# Nanobody variants against a bacterial HPt domain-containing protein

The target is a bacterial HPt domain-containing protein.

Target sequence: MSLEKIIVNIDPDLEELIPGFLENRIKDIEILKNAAGQGDLAALKSVGHSLKGVGGGYGFAKITELGAGIEASAIINDMERINQLISDLTDYLQSIEVKYQ

Starting nanobody, numbered sequentially: QVQLQESGGGLVQAGGSLRLSCTTSGFTDFLAVVSWFRQAPGEEREFVGAIDWRSGRTYYADSVKGRFTISRDNAKNTFYLQMNSLKTEDTAVYYCAASHVRFSRLDSPLHYPYWGQGTQVTVSS

Predicted starting complex, target first:
């Protein structure tokens, strides 16, 4: 069964910026996975906050939503939800296809 | 970080075949697209083909369709470019490239943050 694609339409004026922006989000996932494995709630809160702040700037509202969720869950020490949200962010980035309109 | 290394280049006569390999290492669990580009001296990098890592679907430039085949071996973190019916116009340095994110345009070098060092293919007449 093929995974469903999520089409993300981006302003063509941003084309040169988007690959770097998304690569940084892939690095954020690596950081989040390591922090979750170590129980490092401060790192989870910090990266979640950063994701919340950057996602809307390029039209990736789902990144903002997931970042906010990770931050909020780290504040209340909900590791099960943090791990689910990290998985959701990973799945999202693997499911998108970036198209310039 | 993702690291890519090409191998298998060399000298081959026109009409011959050659198989290139690209070995991936580092943070490769989430690669979305892997592609081959080529560059002849004085030219820009030209798209050759790509494979969507999740679906296994392949895409080819018109100039190589029917002659070149891309495949992957997940057990070895390796993908291949099988080149058949080679022409002198295929002479170039061949690069593999990769991205964790899928873009609709697979043929733009801007959409690939990771590149190998290249392997020379020379097709003699």
């Amino acid at each position: 069964m093929s995974l469903e694609k999520i089409i993300v339409n981006i302003d063509p004026d941003l084309e040169e910026l988007i690959p770097g922006f998304l690569e940084n989000r892939i690095k954020d996932i690596e950081i989040l996975k390591n922090a979750a494995g170590q129980g490092d709630l401060a790192a989870l809160k910090s990266v979640g906050h950063s994701l919340k702040g950057v996602g809307g700037g390029y039209g990736f509202a789902k990144i903002t939503e997931l970042g906010a969720g990770i931050e909020a869950s780290a504040i209340i020490n909900d590791m099960e939800r943090i791990n689910q949200l990290i998985s959701d962010l990973t799945d999202y980035l693997q499911s998108i296809e970036v198209k310039y309109q | 970080q993702v690291q890519l290394q090409e191998s298998g280049g060399g000298l081959v006569q026109a009409g011959g075949s050659l198989r290139l390999s690209c070995t991936t290492s580092g943070f490769t669990d989430f690669l979305a697209v892997v592609s081959w580009f080529r560059q002849a001296p004085g030219e820009e990098r030209e798209f050759v083909g790509a494979i969507d890592w999740r679906s296994g679907r392949t895409y080819y430039a018109d100039s190589v369709k029917g002659r070149f085949t891309i495949s992957r071996d997940n057990a070895k973190n390796t993908f291949y470019l099988q080149m058949n019916s080679l022409k002198t116009e295929d002479t170039a340095v061949y690069y593999c490239a990769a991205s964790h994110v899928r873009f609709s345009r697979l043929d733009s070098p801007l959409h690939y943050p990771y590149w190998g060092q290249g392997t020379q293919v020379t097709v003699s007449s």

Every structure and binding effect described here is predicted by computation, not measured.

Round 1. The binder receives F27Y/V101L/L110N. Originally, its F27 rests against target I26 and E30, V101 meets target L22 and I96, and L110 grazes target E16 and P19. The net prediction is poorer binding, so the starting nanobody remains the working design. The variant has no reliable placement, and the loss cannot be assigned to one replacement.

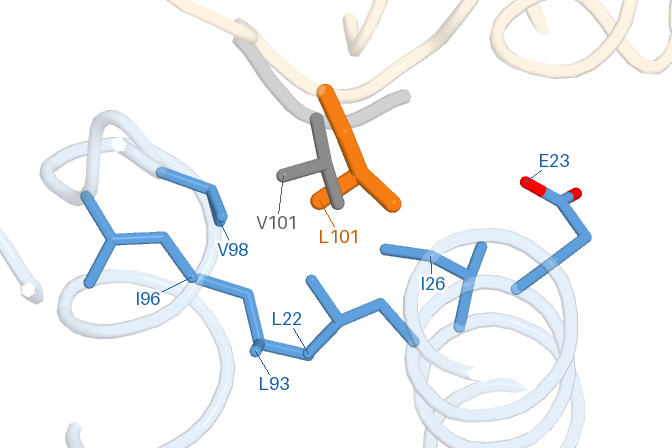
V101L near target L22, I26 and I96, with the old side chain gray, the new one orange and target residues blue. Only one of the repeated predictions is pictured each time, with dashes for its possible hydrogen bonds; the description keeps to bonds found in a majority of the models.

Round 2. F30S removes a CDR1 ring that lies against target T90 and Q94. It leaves the predicted hold looser than the working design's. Serine reaches only Q94, and binder S104 loses its hydrogen bond to target E97. The small polar side chain probably covers too little of this helix.

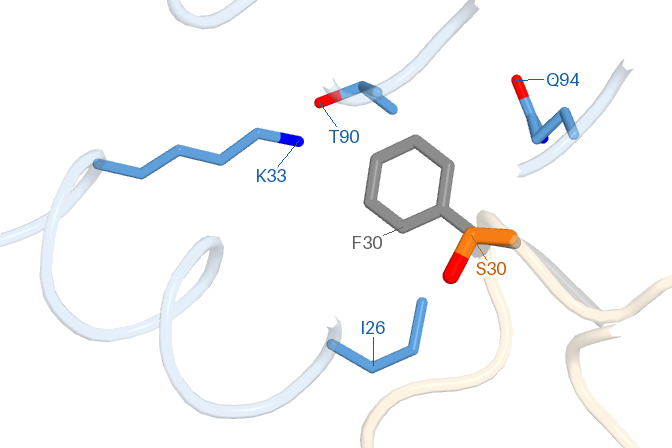
F30S beside target I26, T90 and Q94.

Round 3. F103L alters a CDR3 residue nestled among target I18, P19, V98 and Y100. In this variant, the modelled association is far weaker than in the working design. No dependable binding geometry emerges, suggesting that leucine cannot supply the broad surface this hydrophobic patch needs.

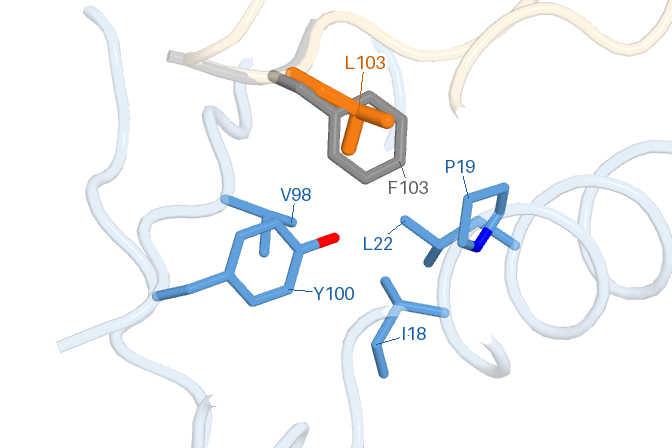
F103L among target I18, P19, V98 and Y100.

Round 4. F27L/R102L/H111E spans CDR1 and CDR3. Binder F27 contacts target I26 and E30, while H111 hydrogen-bonds to target E15. Binder R102 lies along target E97, near K5, and pairs its backbone with that of V98. The computed result is much poorer binding. The complex is too uncertain to interpret, although a glutamate facing E15 could contribute through repulsion.

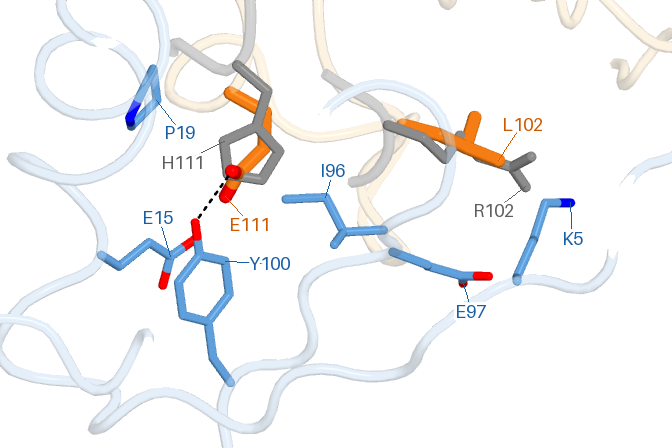
R102L/H111E with target K5, E15 and E97.

Round 5. L110Y enlarges a CDR3 residue that brushes target E16 and P19. The replacement loosens the predicted grip relative to the working design. Tyrosine keeps only a glancing contact with P19, so its ring may fit this edge less well than leucine.

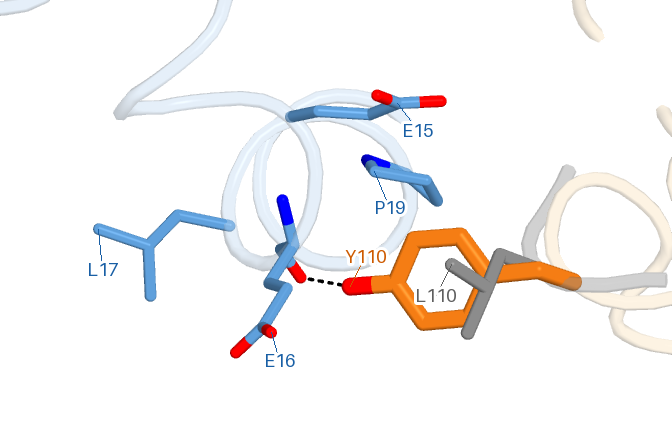
L110Y near target E15, E16 and P19.

Round 6. H100K/R102H changes two CDR3 residues. H100 hydrogen-bonds to target E23 and touches I26, while R102 engages target E97 and V98 near the like-charged K5. The variant is expected to bind more weakly than the working design. Yet K100 forms a salt bridge with E23, H102 retains the backbone pairing, and binder D52 and F30 gain contacts with target K5 and I26, respectively. These apparently favorable changes do not explain the loss.

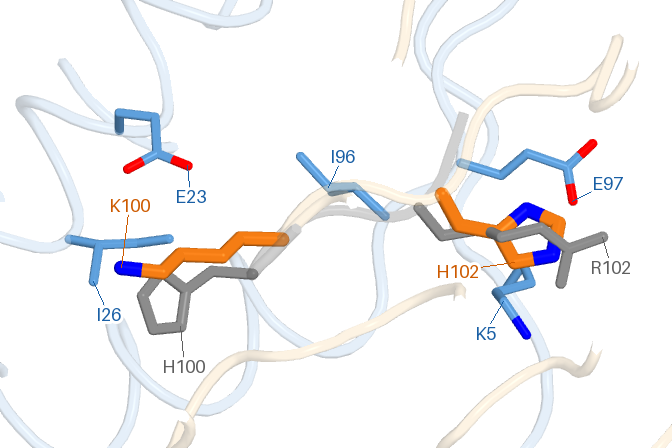
H100K/R102H with target K5, E23, I26 and E97.

Round 7. F27I/F30D replaces the CDR1 rings that cover target I26 and E30, and T90 and Q94, respectively. On balance, predicted binding declines. Binder I27 touches only E30, while D30 hydrogen-bonds to target Q94 but sits near the negative E30. Lost hydrophobic contact and repulsion plausibly outweigh a new salt bridge from binder D52 to target K5.

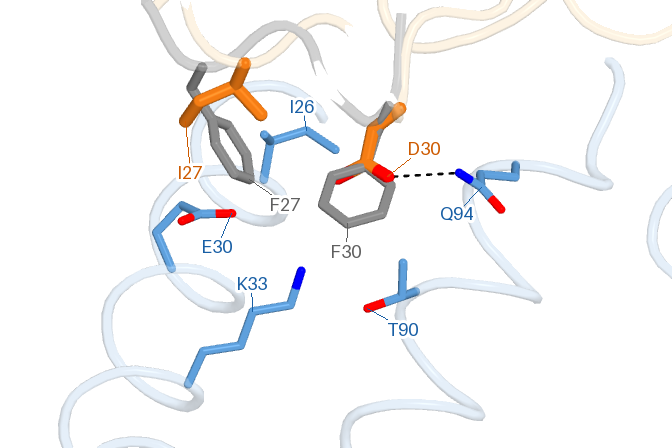
F27I/F30D facing target I26, E30, T90 and Q94.

Round 8. R102G/F103M removes the side chain lying along target E97 and replaces the ring among target I18, P19, V98 and Y100. The pair leaves the modelled hold far looser than the working design's. No trustworthy arrangement results. Glycine may make CDR3 too flexible, and methionine may substitute poorly for a ring, but these effects are not separated.

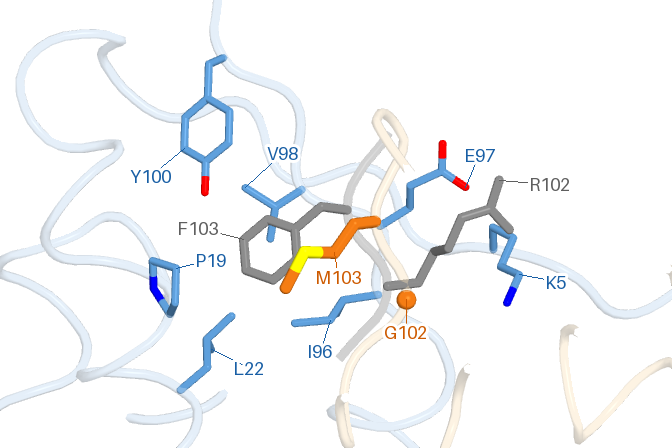
R102G/F103M near target P19, E97, V98 and Y100.

Round 9. S104I changes a CDR3 serine that hydrogen-bonds to target E97 and the V98 backbone and also touches K99. The variant's predicted attachment is much weaker than the working design's. Its position on the target is unresolved. Isoleucine lacks the hydroxyl, and its branched bulk probably obstructs close approach to the target strand.

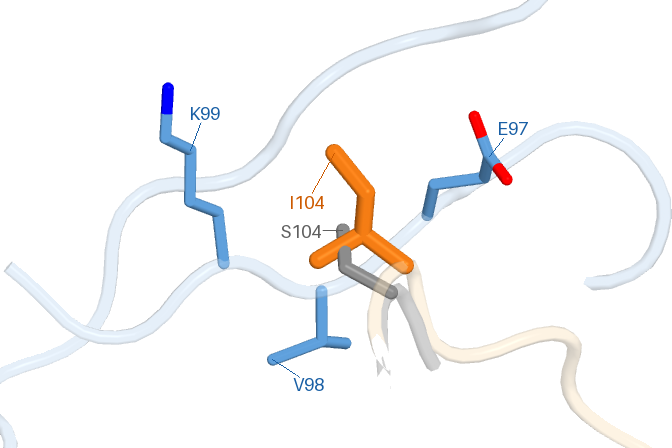
S104I beside target E97, V98 and K99.

Round 10. H100S shortens the CDR3 residue that contacts target E23 and I26. The computed outcome is improved binding, and this variant becomes the working design. S100 hydrogen-bonds to E23 through both side chain and backbone. Binder F30 now reaches I26, and binder R102 no longer sits close to target K5. The smaller residue may let the loop settle against the helix.

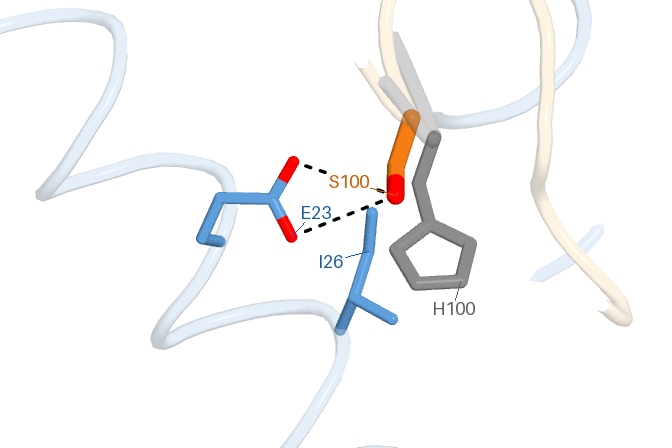
H100S with target E23 and I26.

Round 11. L110H replaces a leucine that now rests against target E15 and E16. It leaves the expected grip looser than the working design's. Histidine loses both contacts and only skims target P19, which probably costs more than binder S104 gains from an added hydrogen bond to the target V98 backbone.

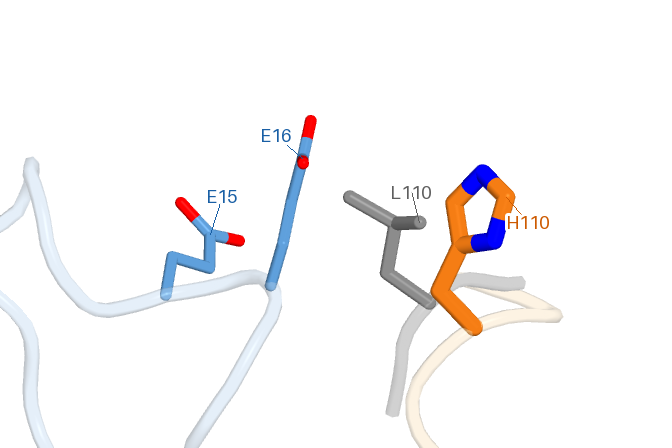
L110H beside target E15 and E16.

Round 12. F30M/R102G alters F30, now touching target I26, I29, T90 and Q94, and R102, which runs alongside target E97 and V98. The overall prediction is much poorer binding. No reliable complex is obtained. R102G also features in the large loss of round 8, making loop flexibility a plausible cause, though it is never tested alone.

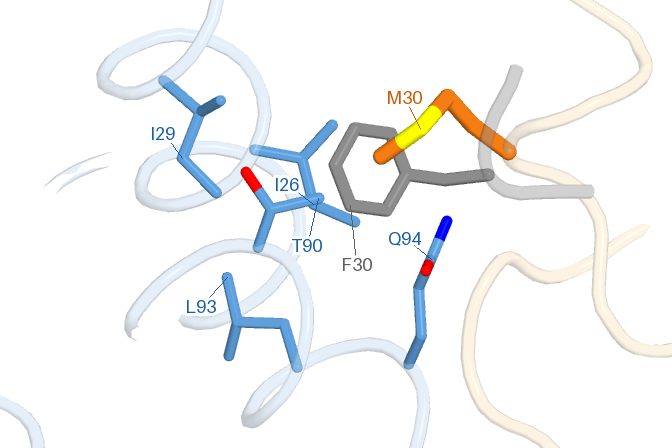
F30M, laid onto the earlier design's pose, near target I26, I29, T90 and Q94.

Round 13. F30M/F103Y combines the same CDR1 replacement with a hydroxyl on the ring that meets target I18, P19, V98 and Y100. The variant's modelled association is stronger than the working design's, and both replacements are carried forward. M30 preserves the phenylalanine's contacts, Y103 keeps all but I18, and binder S100 gains contact with target I26. Both sites appear to accept large, chemically similar side chains, but neither replacement can be credited alone.

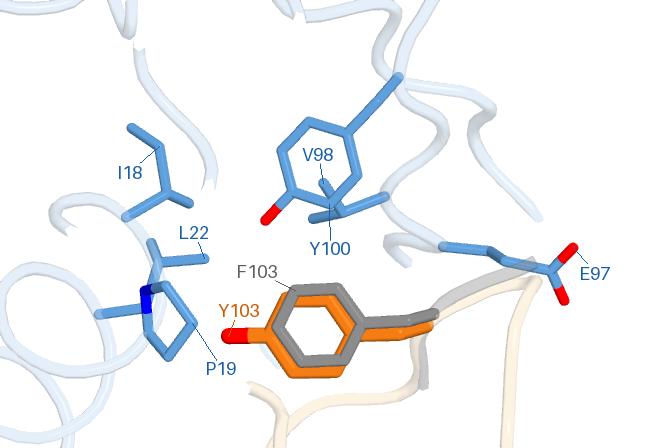
F103Y among target I18, P19, V98 and Y100.

Round 14. F27Y/R54H/V101A involves all three CDRs. F27 covers target I26 and E30, R54 hydrogen-bonds to the target Q94 backbone, and V101 spans target L22 and I96. Together the replacements leave the predicted hold far looser than the working design's. The binder shifts: Y27 keeps its partners, but H54 makes no lasting contact and A101 loses I96. Contacts with target K27, I29 and E97 also disappear, suggesting that the lost anchors help orient the nanobody.

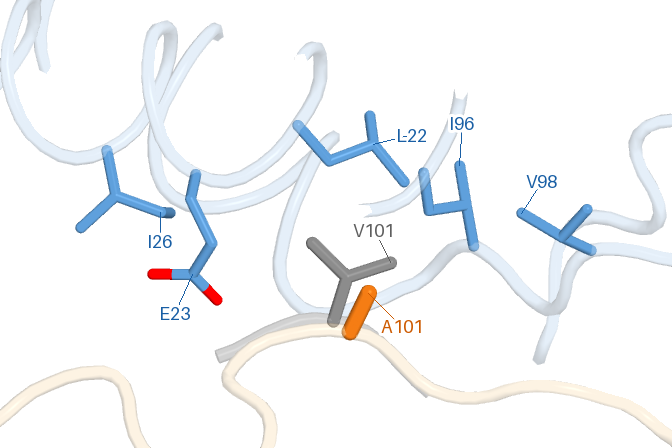
V101A near target L22, I26 and I96.

Round 15. In W53V/S108R/P113A, W53 of CDR2 has no persistent target partner, while in CDR3 S108 grazes target E15 and P113 touches target E23. The variant is predicted to bind more strongly than the working design and takes its place. R108 forms a salt bridge with E15, A113 still touches E23, and V53 remains without a stable contact. The salt bridge is a plausible explanation, although no variant isolates it.

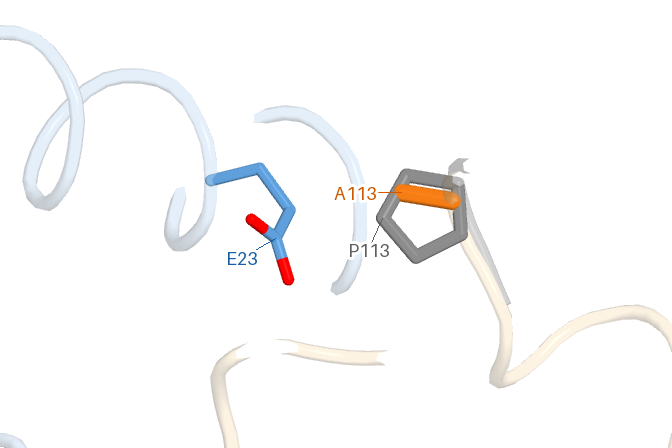
P113A beside target E23.

Round 16. L110I moves the branch point of the side chain resting on target E15 and E16. Computed binding is essentially unaffected, and the working design keeps leucine. Isoleucine makes the same contacts, consistent with a site that suits a medium-sized aliphatic residue.

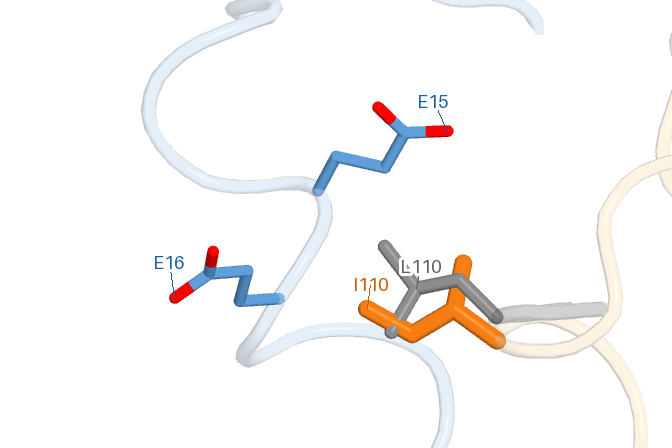
L110I with target E15 and E16.

The best design is the round 15 variant, which carries F30M/W53V/H100S/F103Y/S108R/P113A. It is predicted to bind far better than the starting nanobody, and its interface is modelled with confidence.

Final sequence: QVQLQESGGGLVQAGGSLRLSCTTSGFTDMLAVVSWFRQAPGEEREFVGAIDVRSGRTYYADSVKGRFTISRDNAKNTFYLQMNSLKTEDTAVYYCAASSVRYSRLDRPLHYAYWGQGTQVTVSS

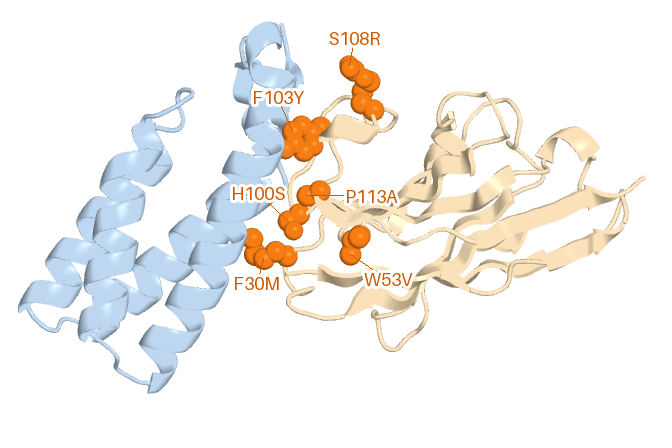
The final complex, with the target pale blue, the binder pale orange and side chains that differ from the start as orange spheres.

The predictions favor a CDR3 that pairs with the target backbone at V98, through binder R102 and S104, while covering the neighboring hydrophobic surface. Binder position 103 does best with an aromatic ring against target P19, V98 and Y100, and position 104 with small, polar serine. Valine at binder position 101 spans target L22 and I96, though its alternatives appear only in combinations.

Along the target helices, the favored binder offers serine at 100 to target E23 and leucine or isoleucine at 110 to target E15 and E16. Large nonpolar residues at binder positions 27 and 30 cover target I26 and its surroundings. Arginines at binder positions 54 and 108, facing target Q94 and E15, may also help.

The predictions disfavor serine at binder position 30, leucine at 103, isoleucine at 104, and tyrosine or histidine at 110. With less certainty, since the evidence comes from combined replacements, they also argue against glycine at 102 and acidic residues facing target E15 or E30.